Student: The target is the transcriptional repressor AdcR from Actinoalloteichus: MHDETDEVCAVTASMLGIEQGPVSSAIVRVARAHKLLAGSLLTRLGLYPGQEIVLMLLAESGSTSQRDLVNRLGIHPSTVTKTVQRLERAGFICRTRSSRDARVMLVELTEAGSGLLDRLHGVWAELEEQTVAGLSGAERAELLSLLERLERSISTAPAARPSVARSG

The starting nanobody is: QVQLQESGGGLVQPGGSLRLSCAASGSTFRIHNMGWYRQVPGKERELVATISGSGSTIFADSARGRFTISRGNAKNTVYLQMNNLKPEDTAVYYCWSQLPLYVGGPTWGQGTQVTVSS

Predicted structure:
């Protein structure tokens, strides 16, 4: 048995993933293409991917602390910090001290930032249309159903759950 | 975080109608994709219908032509009007919400039972 050659191929994950996982490979390629398309559309508004989410959350919450943004977005704190700094430099948000606690810095939309939110509706509509333009209405429904089933399967898989830290 | 509360389920005879409502908390409702899924015990949850923030809709084949979906942005509510109900439509119906561009997973309601019995 000459398993050593097979083991070397298995260790080269990009080769193995491409050949052993056609659905997994397709997910990666579609996600990348979709993200690039979304980024292209967002740059017409002067936004990078990730910045729009902060703007939308601030529209929902009004003034909020940067810590609350991190907690609500559920993404890496350094990503939120960088995003807030870039939006502030671009004039779309501002930071002010809380009147209730001067140690707390609140983040809120400027008028320029609020103006971008209306245009984001157009971006989402265009992104969706370009993404599914080659599909019929029935195919769009089937695709959405299959994607949601895949997501559920992945999210509930035993390997997706952290090992239980024994508390005592 | 958006929280979803369904209402409008119940018992109905075949051929009848029901209107499900899903009230959403949160000011970003207008940009969320909203929708309805259903689940029969022992089976996977399946799509019924979705509606985007811009009003575009997707219907599963089983729902197309019989169900309509709409959203009332002033009330942060999405509606599923179900007509000509069949015993096969018996399920727990879940409201579903997803913020565009993949920040976090979707949010699900707790579900409302729809029973169509002859």

Tutor: All structures and binding changes here are computed, and none is confirmed by measurement.

Student: The first step is R30V+V103F. The nanobody's R30, in CDR1, grazes target H121, and V103, in CDR3, grazes target I53. Keep or toss?

Tutor: Toss; predicted binding worsens, so the start remains the working design. The variant cannot be placed reliably on the target, leaving no contacts to explain why.

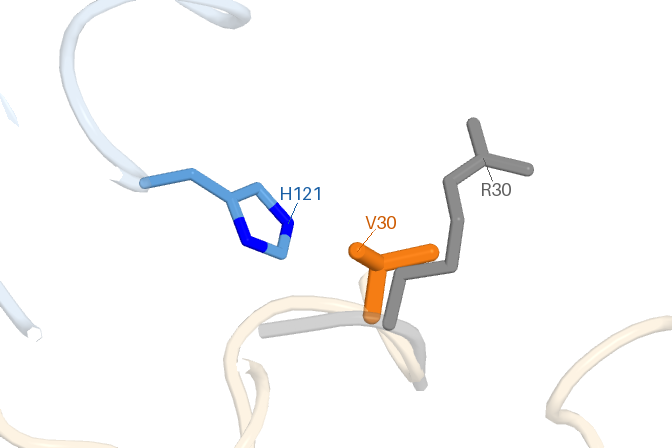
R30V is overlaid on the earlier pose near target H121, with the old side chain gray, the new one orange and target residues blue. Dashes in these pictures mark polar contacts in a single prediction; the text goes by what most predictions agree on, which may be fewer bonds.

Student: In CDR1, S27 rests against target E60 and hydrogen-bonds to the backbone of A59 and E60, while V103 skims I53. What consequence does S27K+V103P have?

Tutor: Predicted binding becomes much stronger, making this the working design. K27 only brushes target A59, and P103 only brushes I53. Elsewhere, the backbone of nanobody V2 gains a hydrogen bond to target E60, and nanobody Y102 meets target L57. Proline may favorably stiffen CDR3, but these contacts hardly explain so large a gain.

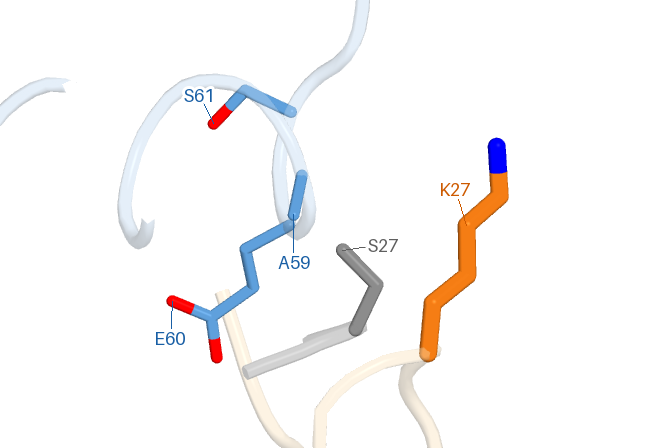
S27K is shown with target A59, E60 and S61.

Student: In CDR1, R30 now forms a salt bridge with target D118, and I31 lies against target M56 and H121. Is R30T+I31F better, worse or equivalent?

Tutor: A better binder in the prediction, and both mutations carry forward. T30 hydrogen-bonds to target H121, while F31 nestles among M56, L117, L120, H121 and W124. Nanobody K27 and T28 gain hydrogen bonds to the target backbone, though V2 and G53 lose theirs to E60 and H121. The larger ring plausibly fills a mostly hydrophobic pocket, but T30 may share the credit.

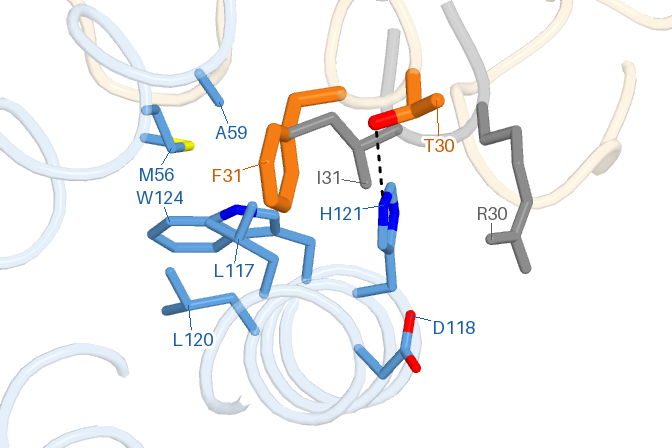
R30T+I31F is shown with target M56, L117, D118, L120, H121 and W124.

Student: In CDR3, P100 contacts target W124, and Y102 leans on target R72, hydrogen-bonding to its side chain and backbone. With P100M+Y102I, does the nanobody hold on any differently?

Tutor: Yes, its modelled hold weakens, so neither is kept. M100 still contacts target W124, but I102 lies against I53 instead of R72. Isoleucine has no hydroxyl, so the lost hydrogen bonds are a likely cost, perhaps alongside the loss of proline's rigidity.

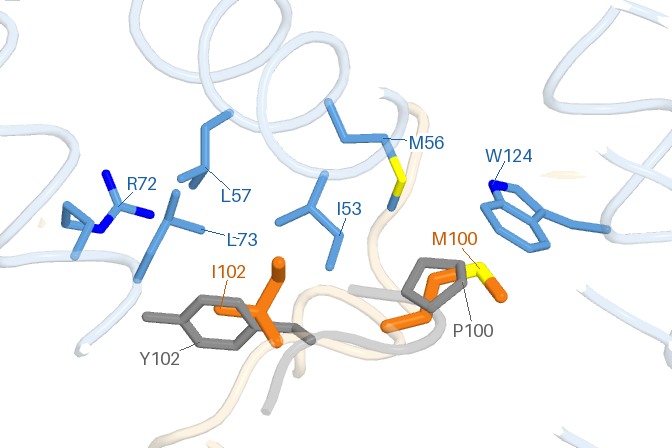
P100M+Y102I is shown with target I53, R72 and W124.

Student: I58, in CDR2, sits against target A141, and Y102 has its bonds to target R72. Does I58A+Y102M hurt binding?

Tutor: Yes, it is predicted to hurt badly, and the working design stands. A58 has no lasting contact, and M102 only skims target I53, R72 and L73. Giving up both a nonpolar contact and the tyrosine's hydrogen bonds probably accounts for it.

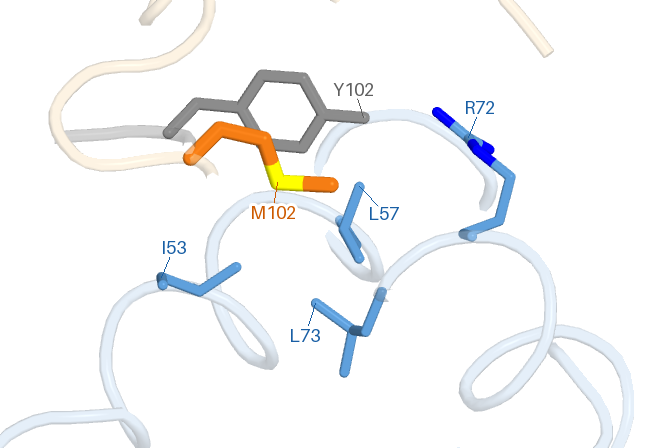
Y102M is shown with target I53, L57, R72 and L73.

Student: F31 occupies the pocket around target M56 and W124, while P103 brushes target I53 and L73. Does F31R+P103V damage binding?

Tutor: It does; computed binding suffers greatly, and both are dropped. No dependable arrangement of the complex emerges. Burying arginine's charge among nonpolar side chains is probably costly, and removing the proline may contribute.

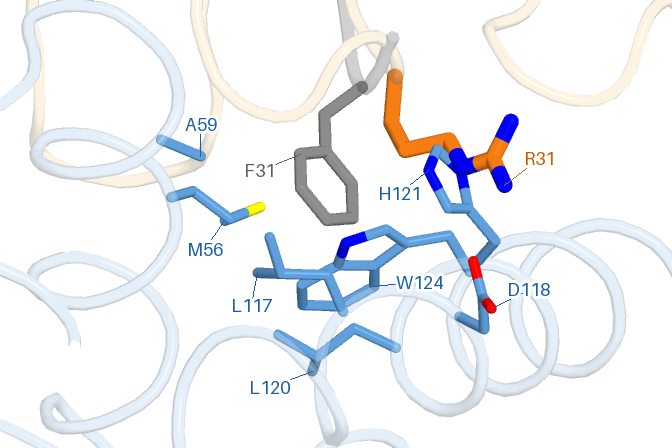
F31R is overlaid on the earlier pose among target M56, L117, L120, H121 and W124.

Student: K27 shares a backbone-to-backbone hydrogen bond with target E60, and F31 sits in its pocket. K27S+F31I restores their starting residues: keep or toss?

Tutor: Toss; predicted binding worsens sharply. S27 contacts target A59 and bonds to its backbone. I31 reaches target M56, L117 and H121 but misses L120 and W124, suggesting that the pocket rewards size as well as hydrophobicity, although neither reversal is isolated.

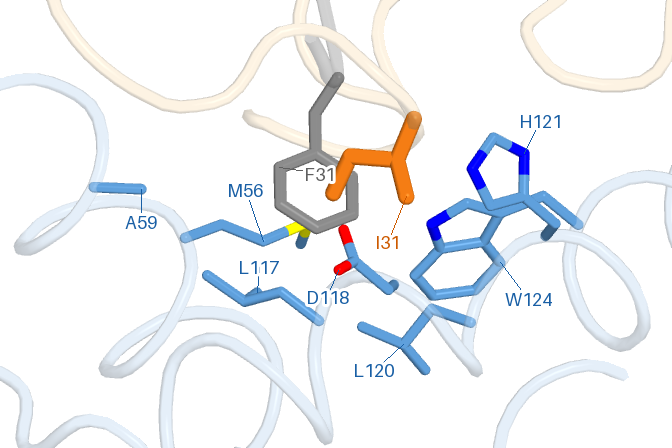
F31I is shown with target M56, L117, L120, H121 and W124.

Student: P100 and L101 of CDR3 both press against target W124. What does P100R+L101D do?

Tutor: Binding is expected to become far weaker, so the working design stays. The variant's placement is uncertain, but two charged side chains are probably poor replacements for nonpolar ones against a tryptophan ring.

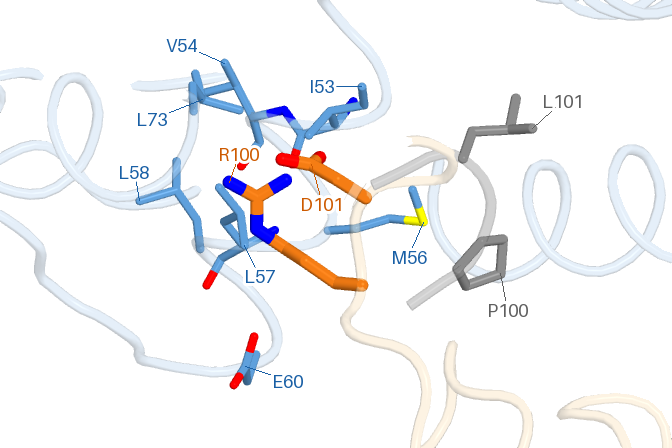
P100R+L101D is overlaid on the earlier pose near target I53, M56, L57, E60 and L73.

Student: With F31 in the pocket and I58 against target A141, is F31R+I58D better, worse or equivalent?

Tutor: A far worse binder by prediction, and it is set aside. There is no trustworthy geometry to inspect. Both mutations put charge where nonpolar contacts were, and either could be responsible.

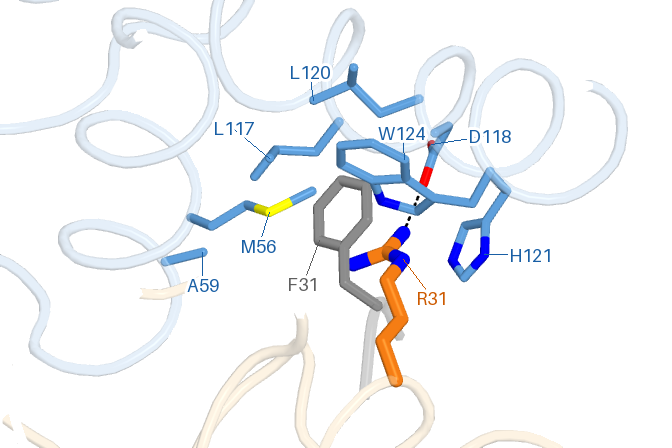
F31R is shown with target M56, L117, D118, L120, H121 and W124.

Student: F31D+I58R puts the opposite charges at those same contacts. Does the nanobody hold on any differently from the working design?

Tutor: Yes, it loses much of its predicted hold, and neither mutation stays. Again the complex is unresolved. Since both charge arrangements fare poorly, lost hydrophobic contact seems a likelier cause than the sign of the charge.

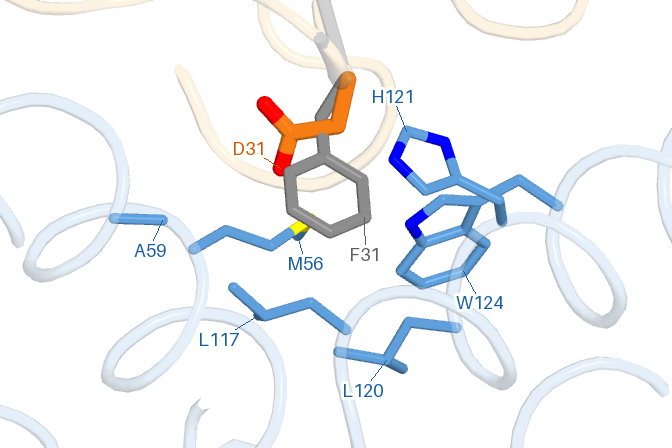
F31D is overlaid on the earlier pose among target M56, L117, L120, H121 and W124.

Student: In CDR3, L99 lies against target M56 and L57, while G104 has no consistent partner. Does L99Y+G104S hurt binding?

Tutor: Yes, it hurts modelled binding and is discarded. Y99 contacts target M56 and E60, leaving L57, and S104 finds no partner. Nanobody K27, T28 and T30 lose their hydrogen bonds to the target. The bulkier tyrosine may displace CDR1, or losing glycine may strain CDR3.

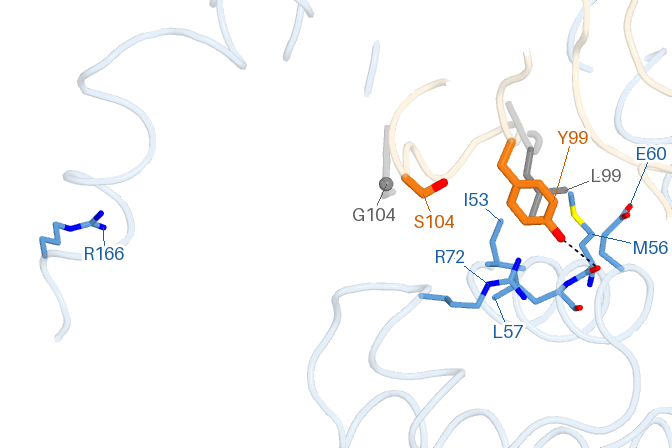
L99Y+G104S is shown with target M56, L57 and E60.

Student: F31 touches target M56, L117, L120, H121 and W124, and P103 grazes I53 and L73. Does F31Y+P103I damage binding?

Tutor: It does; predicted binding suffers, so the working design is unchanged. Y31 meets target A59, L117 and H121 but loses M56, L120 and W124, while I103 makes no stable contact. The added hydroxyl may keep the ring from settling into the pocket, though replacing the proline could also matter.

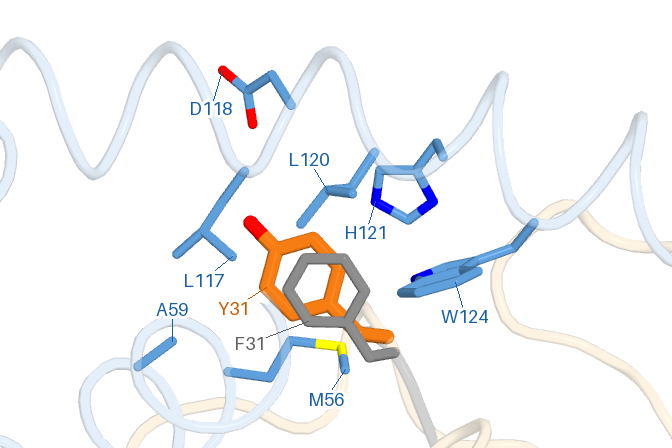
F31Y is shown with target M56, A59, L117, L120, H121 and W124.

Student: L101 rests on target W124, and G104 still lacks a partner. L101I+G104P: keep or toss?

Tutor: Toss; computed binding is far worse. I101 keeps target W124 and adds L127, and P104 stays unengaged. However, nanobody L99 leaves target M56, and K27 and T28 lose their bonds to the target backbone. Proline or the differently branched isoleucine may reshape CDR3 and shift the neighboring contacts.

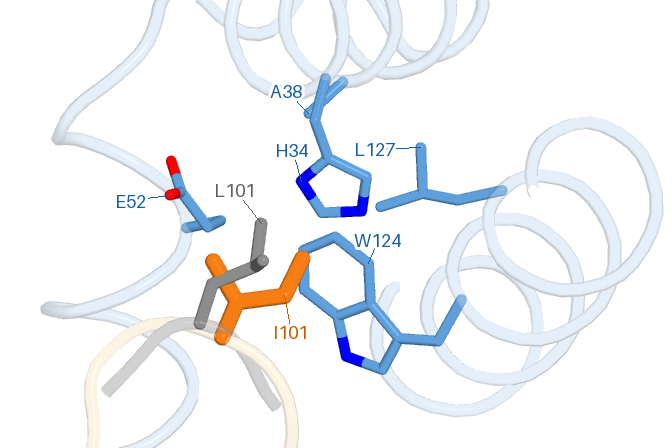
L101I is shown with target H34, A38, W124 and L127.

Student: F31 and L99 share target M56, with L99 also touching L57. What consequence does F31E+L99V have?

Tutor: Predicted binding becomes much weaker, and the pair is rejected. No convincing bound structure emerges. Glutamate is probably unwelcome in the nonpolar pocket, and the shorter valine may not reach leucine's partners.

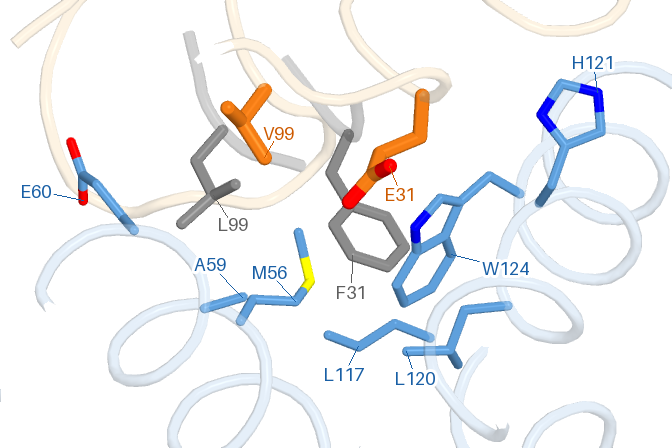
F31E+L99V is shown with target M56, E60, L117, L120, H121 and W124.

Student: In CDR1, H32 leans against target E60, and M34 has no persistent target contact. Is H32S+M34V better, worse or equivalent?

Tutor: A better binder, as predicted by computation, and it becomes the working design. S32 hydrogen-bonds to target E60 through both side chain and backbone. E60 also gains a salt bridge from nanobody K27 and a bond from T30's backbone, while the earlier hydrogen bonds of K27, T28 and T30 are lost. The small serine plausibly lets CDR1 close around the carboxylate. V34 makes no regular contact but may help indirectly.

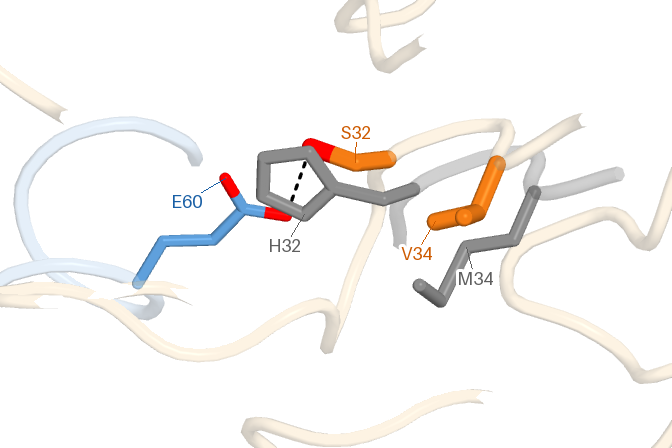
H32S+M34V is shown with target E60.

Student: Which design is best overall?

Tutor: This one, carrying S27K+R30T+I31F+H32S+M34V+V103P. It is predicted to bind far better than the start, with a confidently modelled interface: QVQLQESGGGLVQPGGSLRLSCAASGKTFTFSNVGWYRQVPGKERELVATISGSGSTIFADSARGRFTISRGNAKNTVYLQMNNLKPEDTAVYYCWSQLPLYPGGPTWGQGTQVTVSS

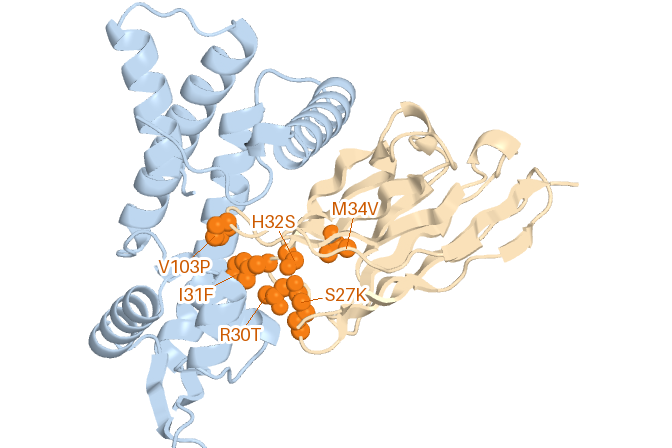
The final complex is shown with the target pale blue, the nanobody pale orange and side chains that differ from the start as orange spheres.

Student: So what does this target want from a binder?

Tutor: The predictions favor phenylalanine at nanobody position 31, filling the pocket of target M56, L117, L120, H121 and W124. Around target E60 they favor polar partners: a positive K27, a small hydroxyl-bearing S32 and the CDR1 backbone.

In CDR3, they favor nonpolar L99, P100 and L101 across target M56, L57, W124 and L127, then Y102, which contacts target I53 and hydrogen-bonds to R72's backbone. P103 and G104 may preserve the loop's shape. Nearby, the nanobody's hydrophobic I58 covers target A141, and its unmutated framework residues E44 and R45 form salt bridges with target R149 and E148, respectively.

They disfavor charge at nanobody positions 31, 58, 100 and 101, a smaller or hydroxylated residue at 31, tyrosine at 99, aliphatic replacements for Y102, and replacing G104. Every step pairs two mutations, so each single-position preference remains an inference.